# Side-chain replacements in a minibinder against a Psychrobacter tetratricopeptide repeat protein

The target is a tetratricopeptide repeat protein from Psychrobacter.

Target sequence: MTLLITSLIRKTTLFLAAATLSVSAMASDFNQVQREANQGNAIAQAMFGVMYDLSKGVPQDYTKAAVWYEKAANQGLAKSQYNLGVMYANGEGVRQNTATAKEWFGKACDNGNQGGCDTYRKLNQR

Starting binder sequence: SKIKKQIKLIAEAMKKNIDNPLIFEMALEFLRDLADFPKKYKDKDDKKLIKKVKKIAKELEDPKISKEEKEKALDEILKEVD

A model of the two together, with the target as the first chain:
């Protein structure tokens, strides 16, 4: 009886230790992404935008998503220009503003994002 | 060309961070987004560039691709946009 209870406790502890090691490995990669984003890497900035927008590895936070998308979008990254346009169109993390959204969709289109082209055209239809 | 600047931005980020799978895979996704609709490009030189980028991006998707092969592929892209 006593040996069985002790065995169950050890198995549970080993499971938690393995989960902790897995989290630490992911944290190291995130720390590098954070350093790259702070150094102006537009892809790393867009990654944080997506993470906060879609709740990937962090709780959803549209305000933080919009901040990170704007950093990447201001560097000309078309995907982030499109995503920031969507945020303005829907009022996600920013005050809703269709004119600002249209400007970002136009920039995304000019930089090769097809979603930006399609949405810009729809917003211009009479 | 605006598309050349976009490809350069992405490829430089991929090359600088070739050993970081999170950044590399995200950048590869952005490169595919540019190259998935080659017919949308009206400029003949841009069409040729996008078709080449699409081919190289497909090579970069191979999970068995070596670091040296990644570097060579990215250098080929950067040569086209410099």
């Amino acid at each position: 009886m006593t040996l069985l209870i002790t065995s169950l406790i050890r198995k549970t502890t080993l499971f938690l230790a393995a989960a902790t090691l897995s989290v630490s490995a992911m944290a190291s990669d995130f720390n590098q992404v954070q350093r790259e984003a702070n150094q102006g890497n537009a892809i790393a900035q867009a990654m944080f935008g997506v993470m906060y927008d879609l709740s990937k590895g962090v709780p959803q936070d549209y305000t933080k998503a919009a901040v990170w998308y704007e950093k990447a979008a201001n560097q000309g990254l078309a995907k982030s220009q499109y995503n920031l346009g969507v945020m303005y169109a829907n009022g996600e993390g920013v005050r809703q503003n269709t004119a600002t959204a249209k400007e970002w969709f136009g920039k995304a289109c000019d930089n090769g994002n097809q979603g930006g082209c399609d949405t810009y055209r729809k917003l211009n239809q009479r | 060309s605006k598309i050349k600047k976009q490809i350069k931005l992405i490829a430089e980020a991929m090359k600088k961070n070739i050993d970081n799978p999170l950044i590399f895979e995200m950048a590869l996704e952005f490169l595919r987004d540019l190259a998935d609709f080659p017919k949308k490009y009206k400029d003949k030189d841009d069409k040729k560039l996008i078709k080449k980028v699409k081919k190289i991006a497909k090579e970069l998707e191979d999970p068995k691709i070596s670091k040296e092969e990644k570097e060579k592929a990215l250098d080929e892209i950067l040569k086209e946009v410099d």

All structures and binding outcomes described here are computational predictions, not measurements.

## Asn17→Glu + Tyr41→Leu

Binder replacements Asn17→Glu + Tyr41→Leu are evaluated against the starting design, and the predicted effect on binding is neutral. In helix 1, Glu17 lies against target Glu36 as asparagine does, but brings like charges together. Loop position 41 loses its marginal contact with target Gly112, while binder Phe37 gains contact with target Gly112, Gln114 and Cys117, possibly in compensation. The starting design remains the reference, meaning the best design so far, on which each variant is built.

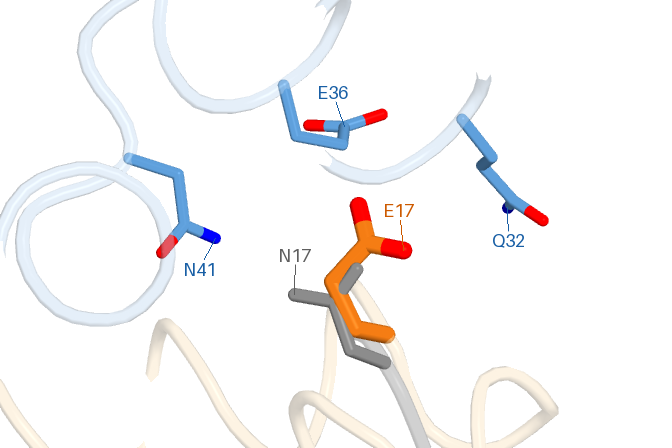
Asn17→Glu, with the old side chain in gray, the new one in orange, and target Gln32, Glu36 and Asn41 in blue. Throughout, dashed lines are the polar contacts of just the one model drawn; a bond that most other predictions lack is treated as absent in the text.

## Lys2→Gln + Ala13→Tyr

The variant modeled here is Lys2→Gln + Ala13→Tyr, and it appears to enhance binding greatly. Both sites lie in helix 1. Position 2 gives up its salt bridge to target Asp110. Whereas Ala13 reaches only target Ile43, Tyr13 spreads across target Glu36, Asn41, Ile43, Ala44 and Met47 and hydrogen-bonds to Glu36. The ring plausibly fills space that alanine leaves open, but the binder also shifts, and neither replacement is tested alone. This variant becomes the reference.

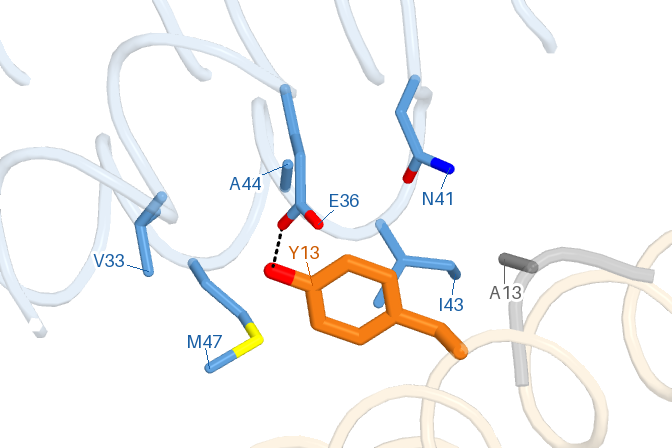
Ala13→Tyr with target Val33, Glu36, Asn41, Ile43, Ala44 and Met47.

## Gln6→Asn + Tyr13→Ala

The main point about Gln6→Asn + Tyr13→Ala is that it leaves the predicted interaction about the same. In helix 1, the shorter Asn6 keeps the hydrogen bonds to the backbone of target Ala78 and Asn111 but loses contact with target Leu77. Ala13 again touches only target Ile43. The binder shifts, bringing its Gln2 and Ile3 against the target stretch from Asp110 to Gly112. This may offset the missing ring, and it cautions against crediting tyrosine alone for the earlier gain. The reference keeps Gln6 and Tyr13.

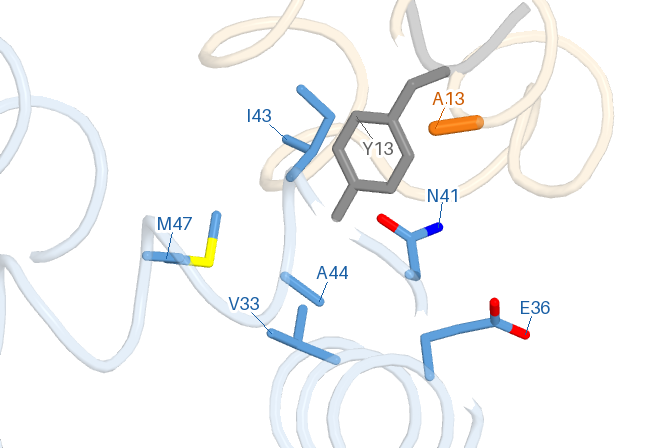
Tyr13→Ala with target Val33, Glu36, Asn41, Ile43, Ala44 and Met47.

## Ile23→Glu

Ile23→Glu is assessed for its effect on binding, and the prediction is unfavorable. Ile23, in helix 2, rests on the hydrophobic target residues Val33 and Met47. Glutamate loses the Met47 contact and sits near target Asp29, whose hydrogen bond with binder Asn20 disappears. Charge repulsion and poorer nonpolar packing probably both contribute, and Ile23 is retained.

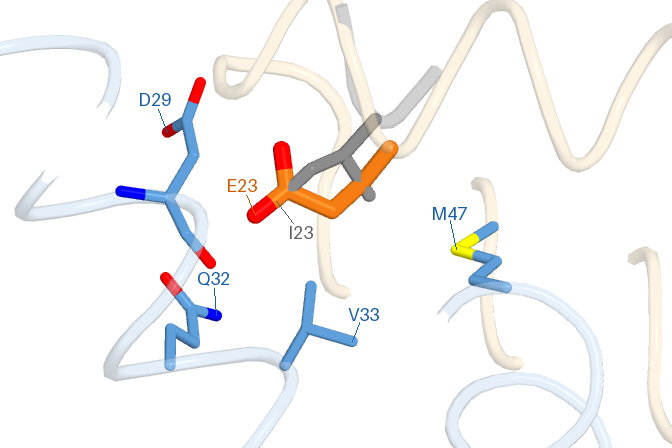
Ile23→Glu with target Asp29, Gln32, Val33 and Met47.

## Leu22→Arg

Modeled in this case is Leu22→Arg, which appears to enhance binding. In the reference, this helix 2 leucine has no persistent contact with the target. Arginine reaches target Ala25 and forms a salt bridge with target Asp29, suggesting that a long, positive side chain suits this acidic spot. Binder Ile23 also gains contact with target Asp29, and binder Phe30 with target Met47. Arg22 joins the reference.

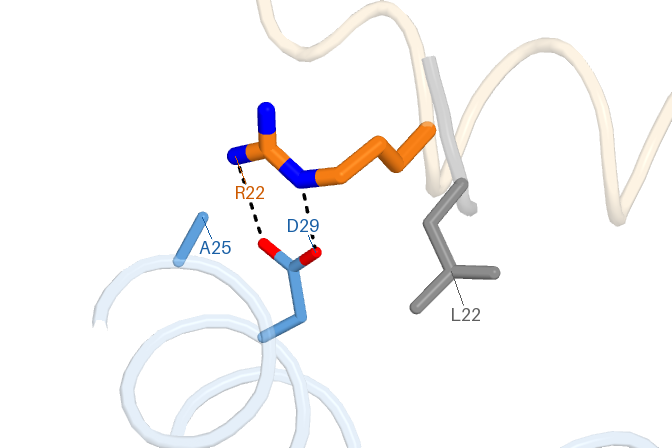
Leu22→Arg with target Ala25 and Asp29.

## Asn17→Arg

Asn17→Arg leaves the predicted interaction essentially unchanged. Arginine still touches target Gln32, but exchanges asparagine's hydrogen bond to it for a salt bridge with target Glu36. Trading one polar interaction for another may yield little net benefit. Asn17 stays.

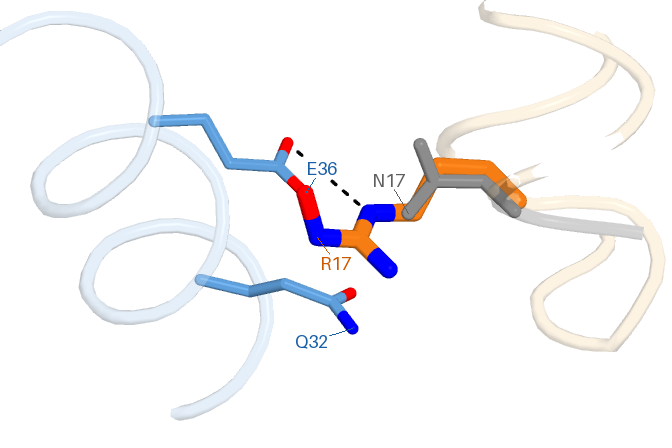
Asn17→Arg with target Gln32 and Glu36.

## Tyr41→Lys

For Tyr41→Lys, the computed verdict on binding is neutral. Tyr41 now lies against target Gly112, whereas lysine finds no lasting partner, and binder Lys40 loses its hydrogen bond to that glycine's backbone. Binder Phe37 settles against target Gly112 and Asn113, perhaps making up the difference. The reference is unchanged.

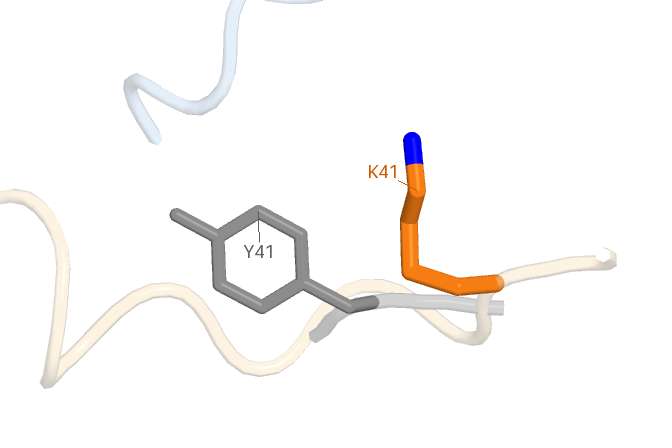
Tyr41→Lys, with the old binder superimposed on the new pose and no target residue near enough to draw.

## Glu71→Lys

When Glu71→Lys is modeled, binding appears unaffected. Neither side chain engages the target from this helix 4 site, which probably explains why a charge reversal is tolerated. Binder Tyr41 gains a hydrogen bond to the backbone of target Gly112 without evident benefit. The replacement is not adopted.

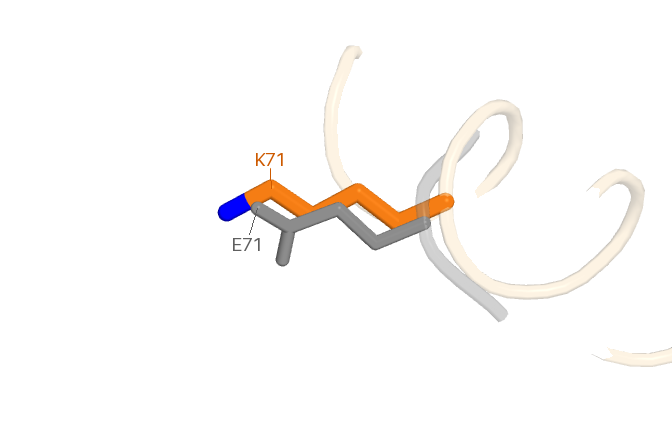
Glu71→Lys, with no target residue near enough to draw.

## Leu9→Gln

The finding for Leu9→Gln is that it leaves predicted binding much as it is. Both side chains touch target Ile43 from helix 1, so this contact does not seem to require a fully hydrophobic residue. The hydrogen bond from binder Tyr41 to target Gly112 appears here too. Leu9 is retained.

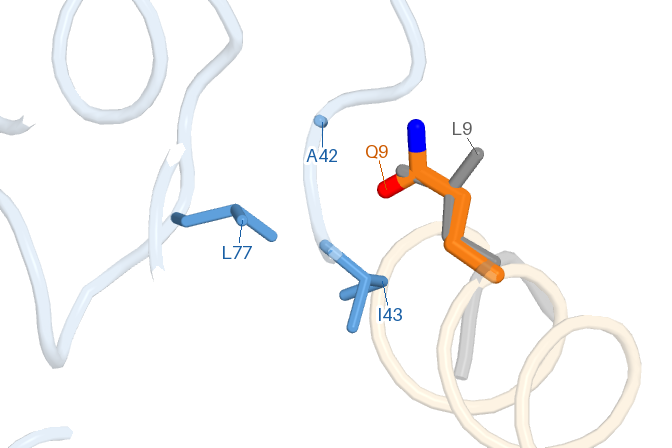
Leu9→Gln with target Ala42, Ile43 and Leu77.

## Gln2→Lys + Leu9→Gln

Gln2→Lys + Leu9→Gln is evaluated, and the predicted effect is neutral. Gln9 keeps the contact with target Ile43. Gln2 only grazes target Asn111, and the restored lysine is similarly peripheral, forming no salt bridge with target Asp110. New hydrogen bonds from binder Asp33 and Tyr41 to target Asn113 and Gly112, respectively, bring no evident gain. Since Leu9→Gln alone is also neutral, glutamine at position 2 seems dispensable in this background. The reference stands.

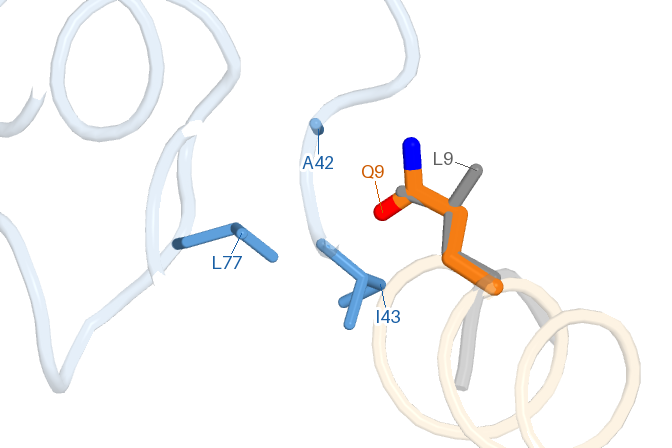
Leu9→Gln in the paired variant, with target Ala42, Ile43 and Leu77.

## Leu9→Lys

The replacement modeled here is Leu9→Lys, and it appears to leave binding unaffected. Lysine preserves the contact with target Ile43, presumably through its aliphatic stem, and adds a hydrogen bond to the backbone of target Gln75. The cost of ordering a flexible side chain may cancel that addition. Leu9 stays.

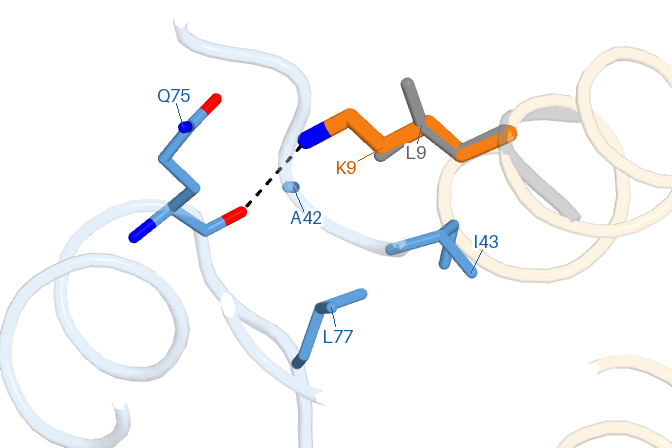
Leu9→Lys with target Ala42, Ile43, Gln75 and Leu77.

## Ile23→Gln + Met26→Ser

The main point about Ile23→Gln + Met26→Ser is that it greatly weakens the predicted interaction. Ile23 contacts target Asp29, Gln32, Val33 and Met47, of which glutamine keeps only Asp29. A turn further along helix 2, Met26 spans target Met47 and Met51, while serine reaches only Met47. Binder Phe30 also loses target Met47, and binder Asn20 its hydrogen bond to target Asp29. Loss of hydrophobic packing is the likely cause, although the share of each replacement is unresolved. Neither is kept.

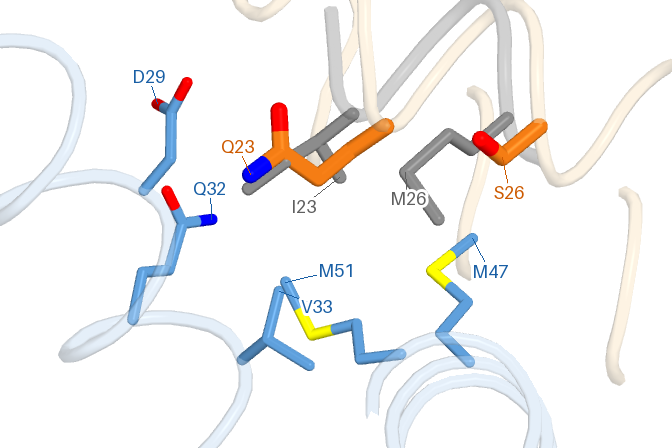
Ile23→Gln + Met26→Ser with target Asp29, Gln32, Val33, Met47 and Met51.

## Lys40→Arg

Lys40→Arg is assessed for its effect on binding, and the prediction is neutral. This conservative loop replacement keeps the hydrogen bond to the backbone of target Gly112. Its added contact with target Gly112 and Gln114 seems to count for little, and Lys40 remains.

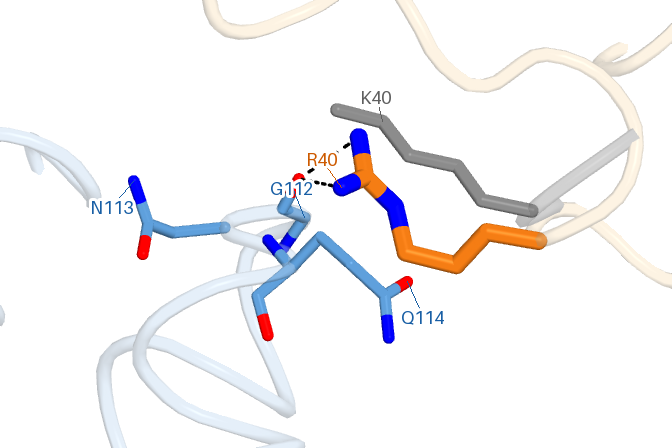
Lys40→Arg with target Gly112, Asn113 and Gln114.

## Asp33→Trp

As modeled, Asp33→Trp appears to impair binding. Asp33, in helix 2, forms a salt bridge with target Lys79. Tryptophan touches target Ala78, Lys79 and Asn113 but offers no negative charge, and binder Lys40 loses its hydrogen bond to target Gly112. The broader contact apparently fails to repay these polar losses. Asp33 is retained.

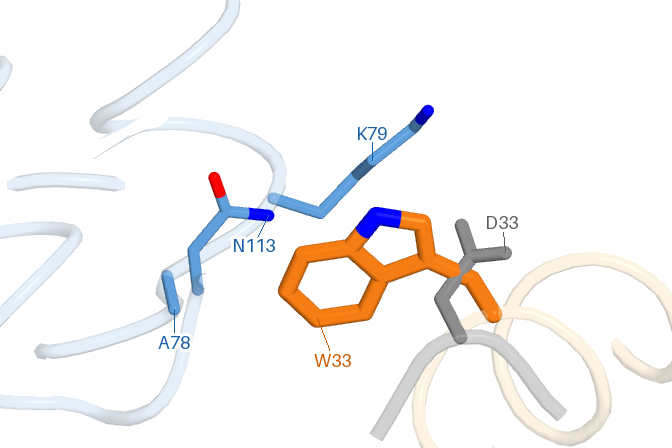
Asp33→Trp with target Ala78, Lys79 and Asn113.

## Ile18→Val

The finding for Ile18→Val is that it strengthens the predicted interaction. Neither residue makes sustained contact with the target from this loop between helices 1 and 2, so the contacts do not explain the gain. Val18 joins the reference.

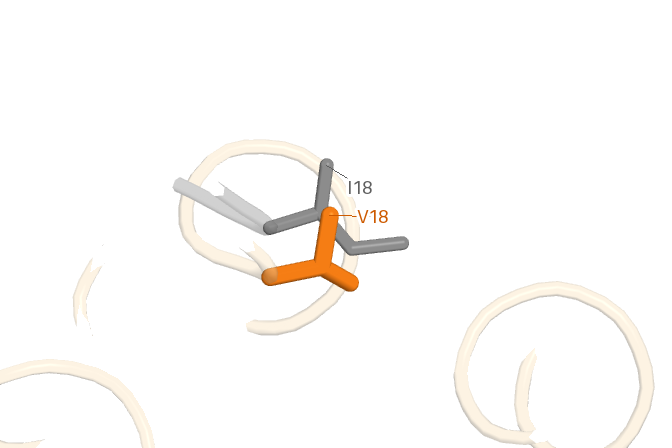
Ile18→Val, with no target residue near enough to draw.

## Gln2→Asn

Gln2→Asn is evaluated, and the computed effect on binding is neutral. Glutamine only brushes target Gly76 and Asn111, whereas asparagine hydrogen-bonds to the Gly76 backbone and to Asn111. So near the binder's terminus, these bonds may merely replace bonds to water. The reference keeps Gln2.

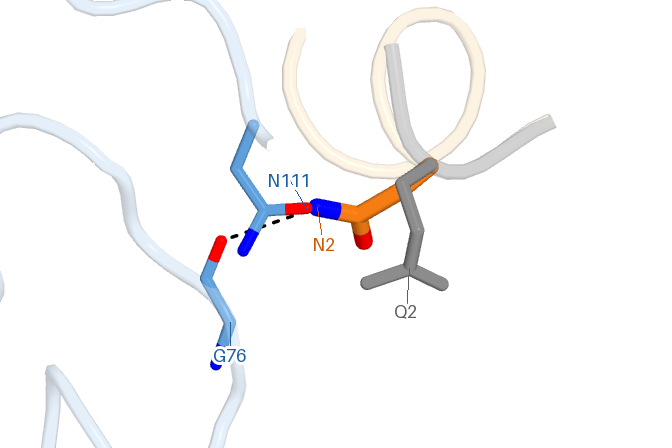
Gln2→Asn with target Gly76 and Asn111.

## Lys2→Gln + Ala13→Tyr + Ile18→Val + Leu22→Arg

The best design overall carries these four replacements. It is predicted to bind far better than the starting design, and its interface is modeled with confidence.

Final binder sequence: SQIKKQIKLIAEYMKKNVDNPRIFEMALEFLRDLADFPKKYKDKDDKKLIKKVKKIAKELEDPKISKEEKEKALDEILKEVD

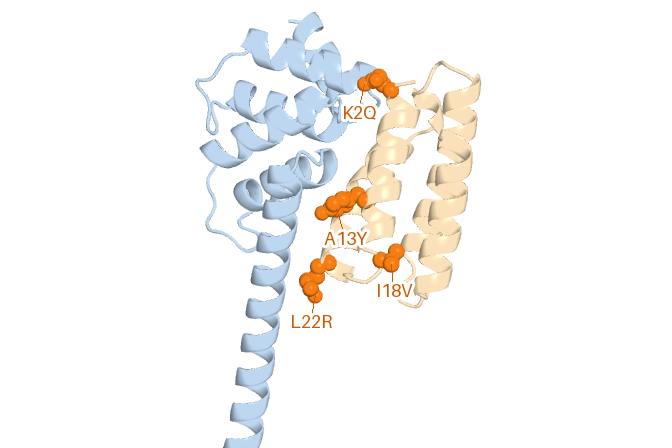
The final complex, with the target in pale blue, the binder in pale orange, and side chains that differ from the start as orange spheres.

The predictions favor a hydrophobic center, with binder Ile23, Met26 and Phe30 covering the target surface around Val33, Met47 and Met51. Complementary charges flank it: positive at binder position 22 for target Asp29, and negative at position 33 for target Lys79. On helix 1, an amide at position 6 hydrogen-bonds to the target backbone, and Tyr13 spans target Glu36 to Met47, although its benefit is seen only together with Gln2. Valine is favored over isoleucine at position 18 for unresolved reasons.

Binder positions 2, 9, 17, 40, 41 and 71 tolerate the replacements tried, and extra hydrogen bonds there bring no clear predicted gain. The predictions disfavor an acidic residue at position 23, polar residues at 23 and 26 together, and exchanging the salt bridge at 33 for aromatic bulk.